# Substitutions in a minibinder against a FlgD/Vpr Ig-like domain

The target was a bacterial FlgD/Vpr Ig-like domain-containing protein, and the starting design was a helical minibinder of 90 residues. All structures and all changes in binding described here came from computation, and none was measured.

Target sequence: MQCQTPTGAPLPPQAKADYRVQAFPNPFNPATEIRLSLPAAGPISLRVVDIAGRLQRVLVDGTRYPAGESRLSWDGRDGSGRQLPSGRYFLVLEAGGQRLAGSAVLLK

Starting binder sequence: DNNHPDDADHTLLAEFYIVVPEAGEIKDVKEADRVMDEALPVFLRRARNAPLAVYDNMIQMLENSSLPNRERFIARVRAARDARAARLAQ

The two are predicted to dock like this:
């Protein structure tokens, strides 16, 4: 409820500044490393979506991750194992009541 | 066709990608407009020196959104894009 307040504060500085999701390399082909930073341990959701918001892949669905840095790979494939086309994708992280994204560009 | 966005540009686009659909989920159109009117100038200031592709991606996200008044926000981003393009032509 509080983290969904639309009034004037899209970015609580401390909470969002402590969470990160990034892809390295970026742009990438065919695979990238997703680097997560979490200020506290807890369950996370990590999904790949396209620019229109369509779900392409679920990378993590409720699994507990530790505080600090974690890394996982993404091979540029959707949930059916098909290679995605070149384009911009978003790595959507939900953790600790926060929702944020990293941007990743696939260039084949 | 352009310089690839840097880390700050990726961060900006990822944040915009979150803000736009969240605003589109607000049922009260006036409240959704208020959220966007507050947020959009901040994003445009951050994108002031970004590659044109950043503006194009922002426009695409707005076009794909469910915001009822998205055309007004698109027009503002397009105007900022045109201003950026003019500066690049210098």
């Amino acid at each position: 409820m509080q983290c969904q307040t639309p009034t004037g504060a899209p970015l609580p500085p401390q909470a969002k500044a402590d969470y990160r999701v990034q892809a390295f390399p970026n742009p990438f082909n065919p695979a990238t490393e997703i680097r997560l930073s979490l200020p506290a341990a807890g369950p996370i959701s990590l999904r790949v979506v396209d620019i229109a918001g369509r779900l392409q892949r679920v990378l993590v669905d409720g699994t507990r991750y530790p505080a600090g840095e974690s890394r996982l790979s993404w091979d540029g494939r959707d949930g059916s194992g098909r290679q995605l086309p070149s384009g911009r994708y978003f790595l959507v992280l939900e953790a600790g009541g926060q929702r944020l994204a990293g941007s990743a560009v696939l260039l084949k | 066709d352009n310089n690839h966005p840097d880390d700050a540009d990726h961060t900006l686009l990822a944040e915009f990608y979150i803000v736009v659909p969240e605003a589109g989920e607000i049922k009260d159109v006036k409240e959704a407009d208020r959220v966007m009117d507050e947020a959009l100038p901040v994003f445009l200031r951050r994108a002031r020196n970004a590659p044109l592709a950043v503006y194009d991606n922002m426009i695409q996200m707005l076009e794909n959104s469910s915001l009822p008044n998205r055309e007004r926000f698109i027009a503002r981003v397009r105007a900022a894009r045109d201003a950026r393009a003019a500066r690049l032509a210098q």

The binder met the target with helices 1 and 3. Helix 1 lay across the target's strands: binder H10 hydrogen-bonded to target N26 and R88 and touched S103, while binder L13 rested on target R88. Further along, binder A14 sat against target F90, A101 and G102, binder Y17 against target V49, G53 and F90, and binder I18 against target R99, L100 and A101.

Helix 3 covered the target loop containing I51 and A52. Binder N57, Q60 and M61 all touched that isoleucine, with N57 also hydrogen-bonding to target R88 and M61 reaching target F90. Binder N64 lay on target A52. Each round applied substitutions to the running best and was compared with it.

## Helix 1 on the target's strands

Round 1 combined Y17F and P21M, and the model rated the result far more likely to bind. Binder F17 kept the tyrosine's contacts with target V49, G53 and F90, a largely nonpolar patch that may have had little use for a hydroxyl. Binder P21 had made no lasting contact, whereas M21 lay against target R99. The pose shifted, and binder E22 and E25 formed salt bridges with that arginine. Replacing a proline may also have steadied the helix, but neither substitution was isolated, so the credit was shared. Both were carried forward.

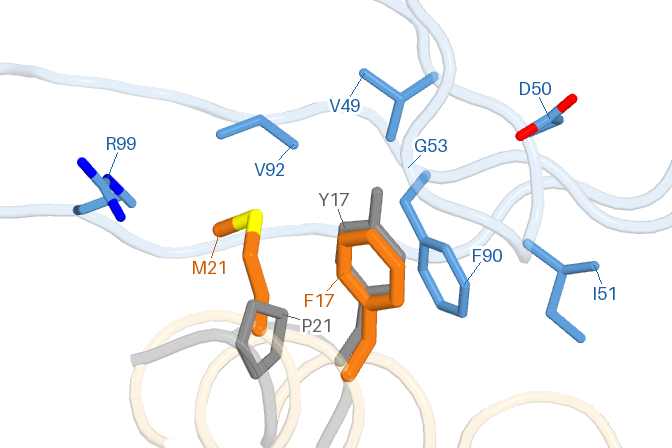
Y17F and P21M near target V49, G53, F90 and R99, with old side chains in gray, new ones in orange and target residues in blue. Dashes in these pictures mark polar contacts in a single prediction; only those that persist from model to model count as bonds in the text.

## Around target I51 and R88

Round 2 introduced Q60E in helix 3, which made predicted binding more likely. The glutamate lay on target I51 just as the glutamine had. Elsewhere, binder L13 gained contact with target F90, while binder E22 lost its bridge to target R99 and binder N57 stopped packing against target R88. The new charge found no partner, and these contacts did not explain the gain. E60 joined the running best.

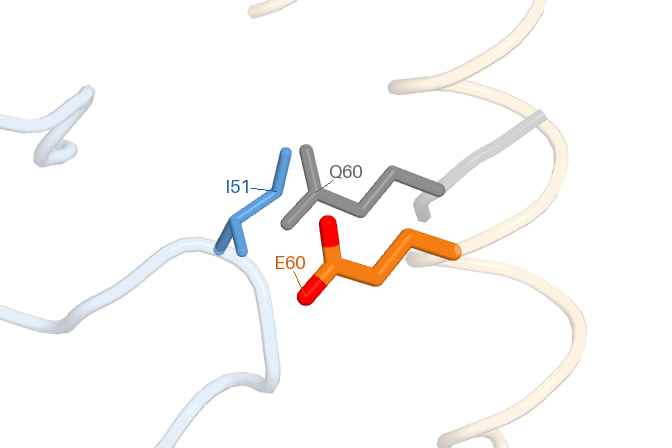
Q60E beside target I51.

With H10T, I18E and N57A in round 3, the design became less likely to bind, by the model. Binder T10 touched target S103 but lacked the histidine's hydrogen bond to target R88. Binder A57 also gave up a hydrogen bond to R88 and only grazed target I51. Binder E18 stayed on target L100 and A101, bonded to the A101 backbone and bridged to target K16, but no longer lay on R99. The new polar contacts apparently did not make up for the losses, though no single substitution could be blamed. All three were dropped.

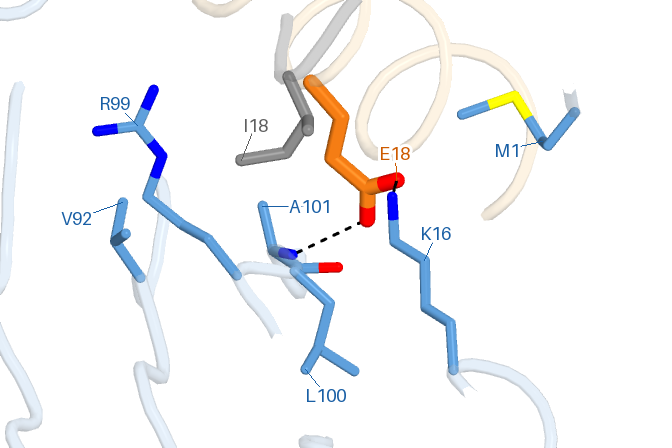
I18E with target K16, R99, L100 and A101.

Round 4 tried E60D, and the modelled chance of binding fell. Aspartate kept the charge but was one methylene shorter, and it scarcely reached target I51. This suggested that side-chain length mattered at binder position 60 and that negative charge alone was insufficient. E60 stayed.

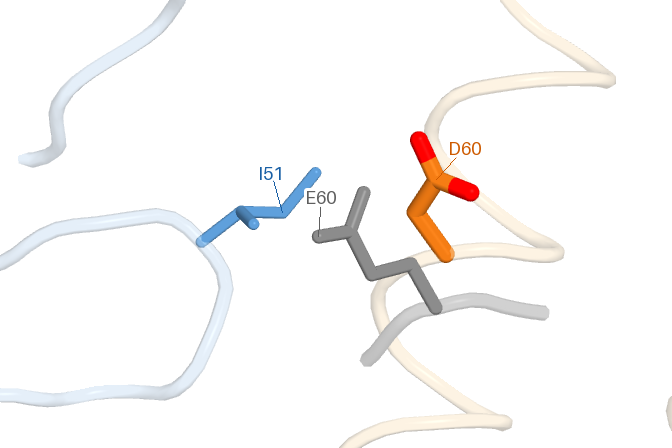
E60D next to target I51.

## Helix 1 from target F90 to R99

F17A, in round 5, left the binder far less likely to bind in the model. The phenyl ring had spanned target V49, G53 and F90, whereas alanine only brushed F90. Binder L13 and N57 also lost their contacts with target R88, and binder A14 left target G102, although binder M21 picked up target V92. The ring seemed both to fill the nonpolar patch and to seat its neighbors, and it was retained.

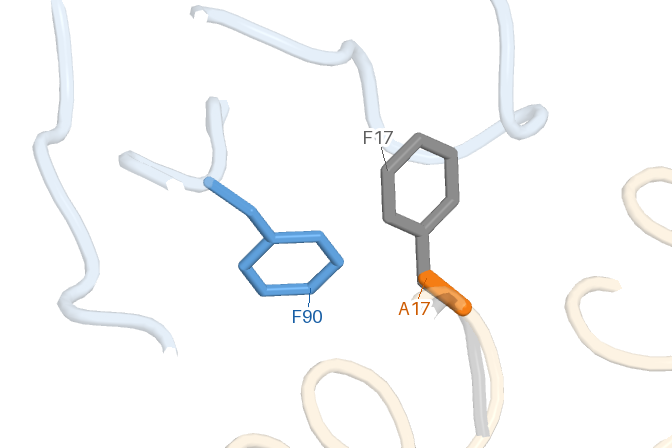
F17A near target F90, with the old binder laid onto the new pose.

Round 6 paired L13M with E25V, and predicted binding became much less likely. Binder M13 kept the leucine's contact with target R88 but not the one with F90. Binder V25, short and uncharged, gave up the salt bridge to target R99. New contacts appeared, including a bridge from binder E22 to R99, without rescuing the design. Losing the E25 bridge was a plausible cause, but the methionine's share could not be separated. Neither substitution was kept.

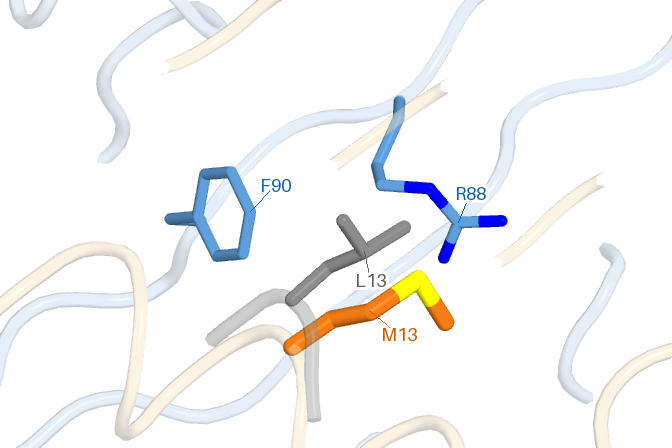
L13M with target R88 and F90.

In round 7, M21Y produced a design that the model judged far less likely to bind. Methionine had lain against target R99, while tyrosine hardly touched it. Binder E22 regained its bridge to R99, and binder L13 lost target F90. A flexible side chain may have fitted beside the arginine more easily than a rigid ring, so far as the contacts indicated. M21 remained.

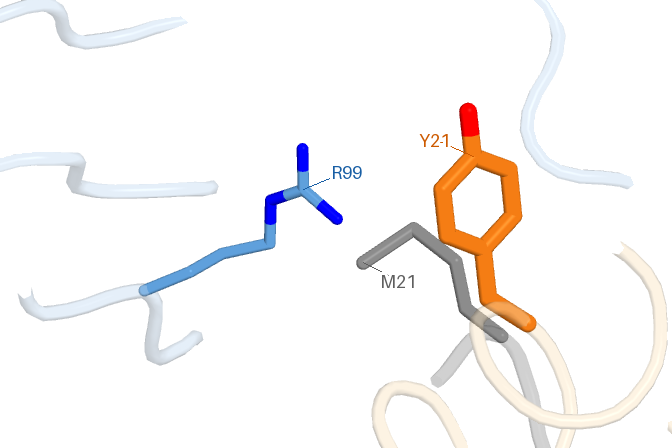
M21Y beside target R99.

Round 8 combined M21Y, E22D and N57W; the computed likelihood of binding dropped sharply. This time binder Y21 did lie on target R99, so lost contact alone could not account for tyrosine's showing. Binder D22 bridged to R99, but the bridge from binder E25 disappeared. Binder W57 rested on target I51 and R88 without the asparagine's hydrogen bond, and binder L13 lost target R88 and F90. Since M21Y had been costly by itself, the round said little about tryptophan. The set was discarded.

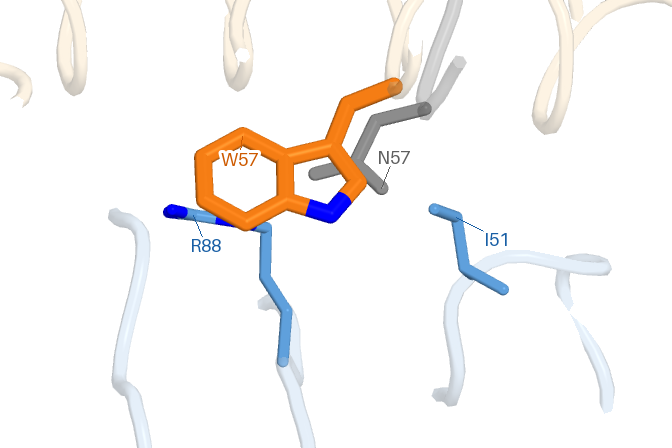
N57W with target I51 and R88.

E22D alone, in round 9, was about as likely to bind as the running best, by the model. Binder E22 had only skimmed target K16 and R99, and D22 formed a salt bridge with R99. Such a bridge may have been worth little because water competes for exposed charges and binder E25 already engaged this arginine. E22 was left in place.

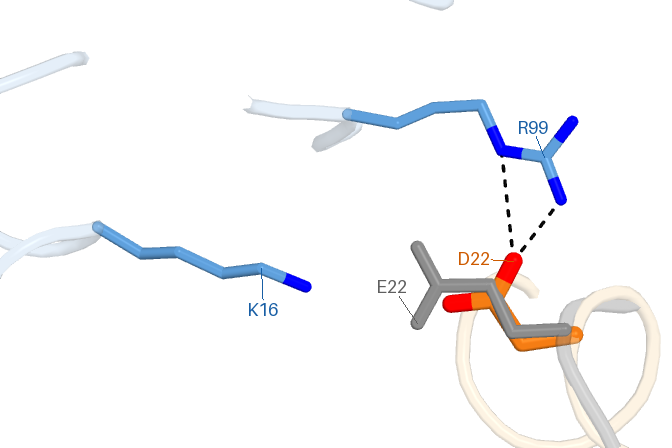
E22D near target K16 and R99.

## Target R88 and the loop at I51 and A52

Round 10 brought H10R, N57F and N64S, which together lowered the predicted chance of binding. Binder R10 made a backbone hydrogen bond with target S103, but put a positive charge close to target R88, where histidine had formed a hydrogen bond. Binder F57 kept contact with target I51 but could not hydrogen-bond to R88. Binder S64 lay on target A52 as before. Repulsion and lost bonds around R88 offered a likely explanation, though the substitutions were not separated. None was adopted.

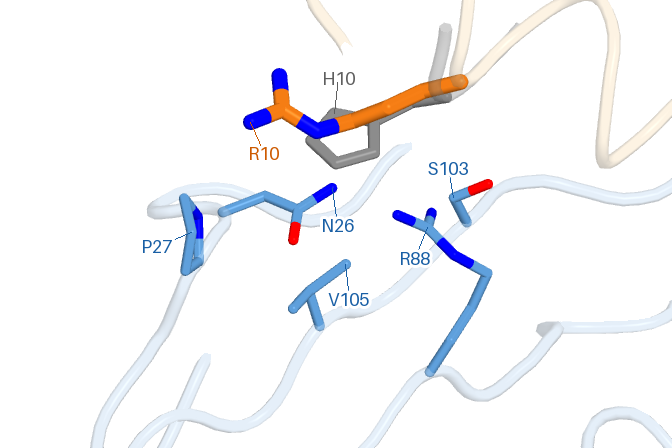
H10R among target N26, R88, S103 and V105.

After E60W in round 11, the model found binding far less likely. Tryptophan still touched target I51, but binder N57 lost its contact with that residue and binder L13 lost target F90, while the bridge from binder E22 to target R99 returned. The large ring may have disturbed the packing around it. Taken with the aspartate result, this pointed to a preference for a medium-length side chain, and E60 was kept.

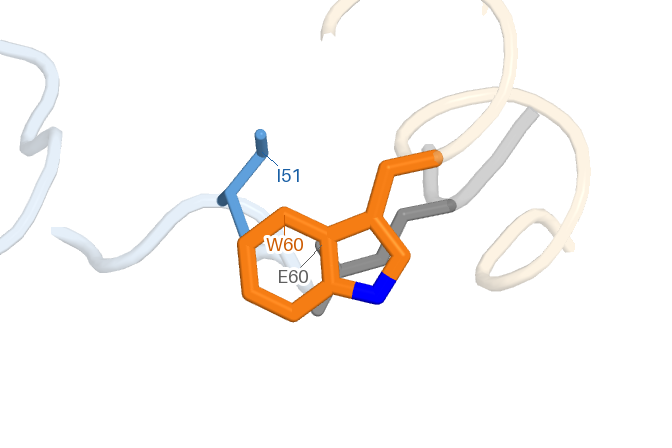
E60W against target I51.

Round 12 made the single substitution N64K, and the design was more likely to bind, by the model. Lysine lay on target A52, as asparagine had. Binder F17 gained contact with target I51, while binder N57 lost I51 and binder L13 lost target F90. Lysine's longer aliphatic stem may have covered the alanine better, and it is generally more comfortable in a helix than asparagine, but the contacts did not settle the reason. K64 entered the running best.

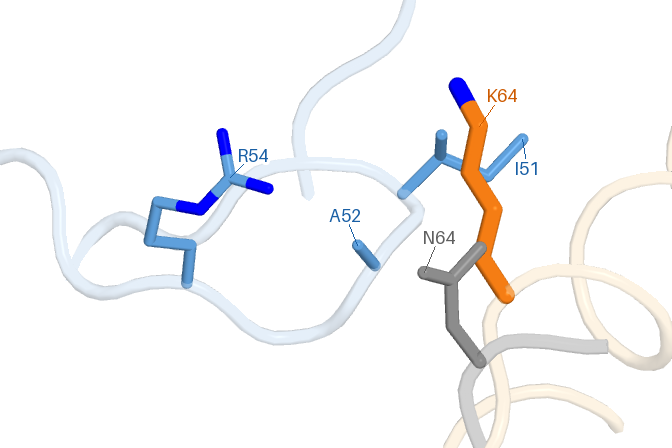
N64K near target I51, A52 and R54.

N2Y, H10Q and N57T came together in round 13 and raised the modelled likelihood of binding. Binder Q10 preserved the hydrogen bond to target R88 and added both a hydrogen bond and packing with target S103. Its neutral amide, able to donate and accept hydrogen bonds, seemed well suited to these polar neighbors. Binder T57 only grazed target I51 and R88, where N57 had by then been resting on R88. Binder position 2, in a loop, made no stable contact before or after. Q10 offered the most visible explanation, but it was not tested alone, and all three were carried forward.

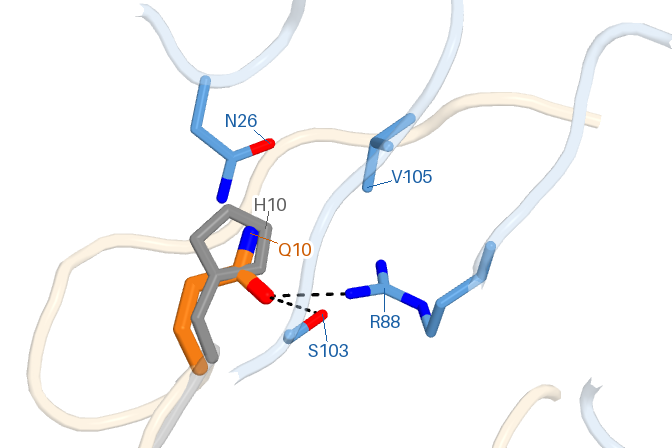
H10Q among target N26, R88, S103 and V105.

## The nonpolar patch around target F90

Round 14 tried A14L, F17L and I18F, a combination far less likely to bind according to the model. No reliable pose emerged, so the new contacts could not be read. In the running best, binder A14 fitted against target F90, A101 and G102, binder F17 covered target V49, I51, G53 and F90, and binder I18 lay along target R99 to A101. Enlarging the outer two while shrinking the middle one may have spoiled a close fit, even though all remained hydrophobic. The substitutions were rejected.

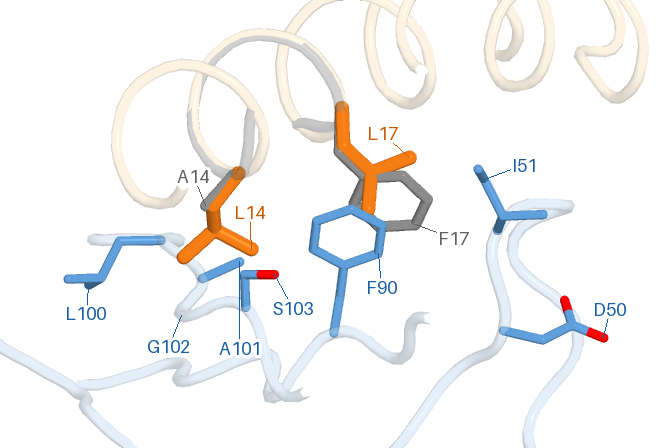
F17L and A14L near target I51, F90, A101 and G102, with the variant laid onto the earlier design's pose.

With F17H in round 15, the predicted chance of binding fell steeply. The binder took a different pose, in which H17 had no lasting contact with the target. Histidine's smaller, more polar ring was presumably a poor match for target V49, I51, G53 and F90, and F17 stayed.

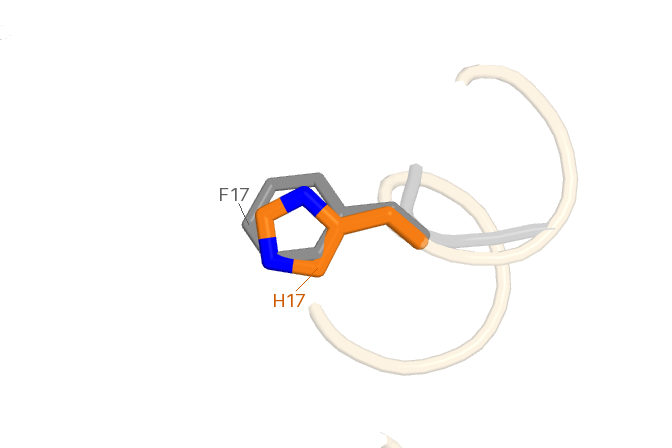
F17H, with the old binder laid onto the new pose and no target residue close enough to be drawn.

## Helices 4 and 2

Round 16 placed D82E in binder helix 4, leaving the modelled likelihood of binding essentially unchanged. Neither side chain made steady contact with the target, and the charge was the same, which fitted the neutral result. D82 was retained.

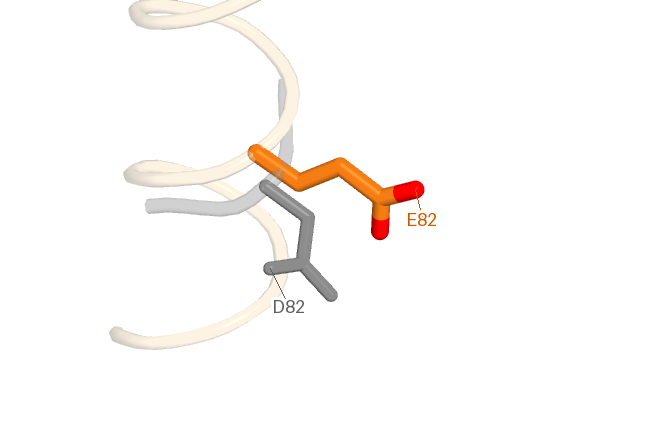
D82E, with no target residue close enough to be drawn.

V29T in binder helix 2, in round 17, was likewise about as likely to bind in the model. It exchanged a methyl for a hydroxyl at a position that engaged the target with neither residue. The running best kept V29.

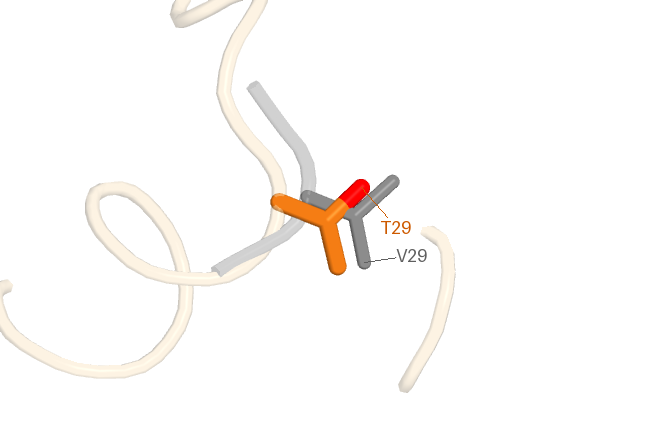
V29T, with no target residue near enough to be shown.

## What the target wanted from a binder

The best design was the one from round 13, carrying N2Y, H10Q, Y17F, P21M, N57T, Q60E and N64K. By the model it was far more likely to bind than the starting design, and its interface was predicted with confidence.

Final binder sequence: DYNHPDDADQTLLAEFFIVVMEAGEIKDVKEADRVMDEALPVFLRRARNAPLAVYDTMIEMLEKSSLPNRERFIARVRAARDARAARLAQ

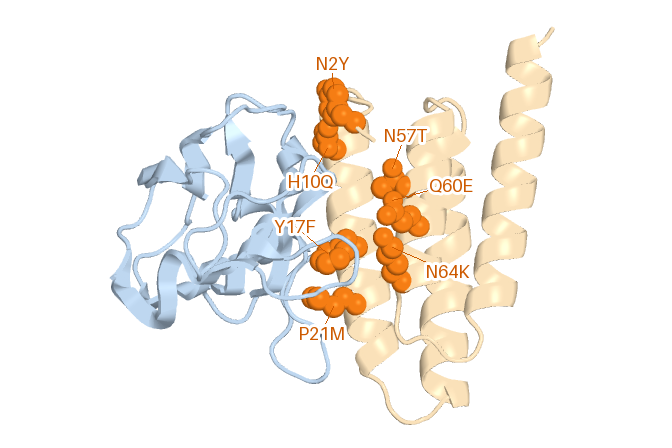
The whole final complex, with the target in pale blue, the binder in pale orange and side chains that differ from the start as orange spheres.

The predictions favored a closely fitted nonpolar center, with binder F17 over target V49, I51, G53 and F90, flanked by small A14 and branched I18. Binder M61, never varied, also covered target I51 and F90. At one end of helix 1, they favored designs with a neutral hydrogen-bonding residue, Q10, between target R88 and S103. At the other, they favored flexible M21 and acidic E25 against target R99, while binder position 22 accepted either acid. On helix 3, they favored E60 on target I51 and K64 on target A52. Binder position 57 needed little contact in the best design.

The clearest things to avoid, by the model, were alanine or histidine at binder position 17, tyrosine at 21, and aspartate or tryptophan at 60. Evidence from combined substitutions also argued against a positive charge beside target R88, removing the acid at binder position 25, and reshaping positions 14, 17 and 18 together. An extra salt bridge did not by itself improve predicted binding, and conservative substitutions away from the interface made little difference.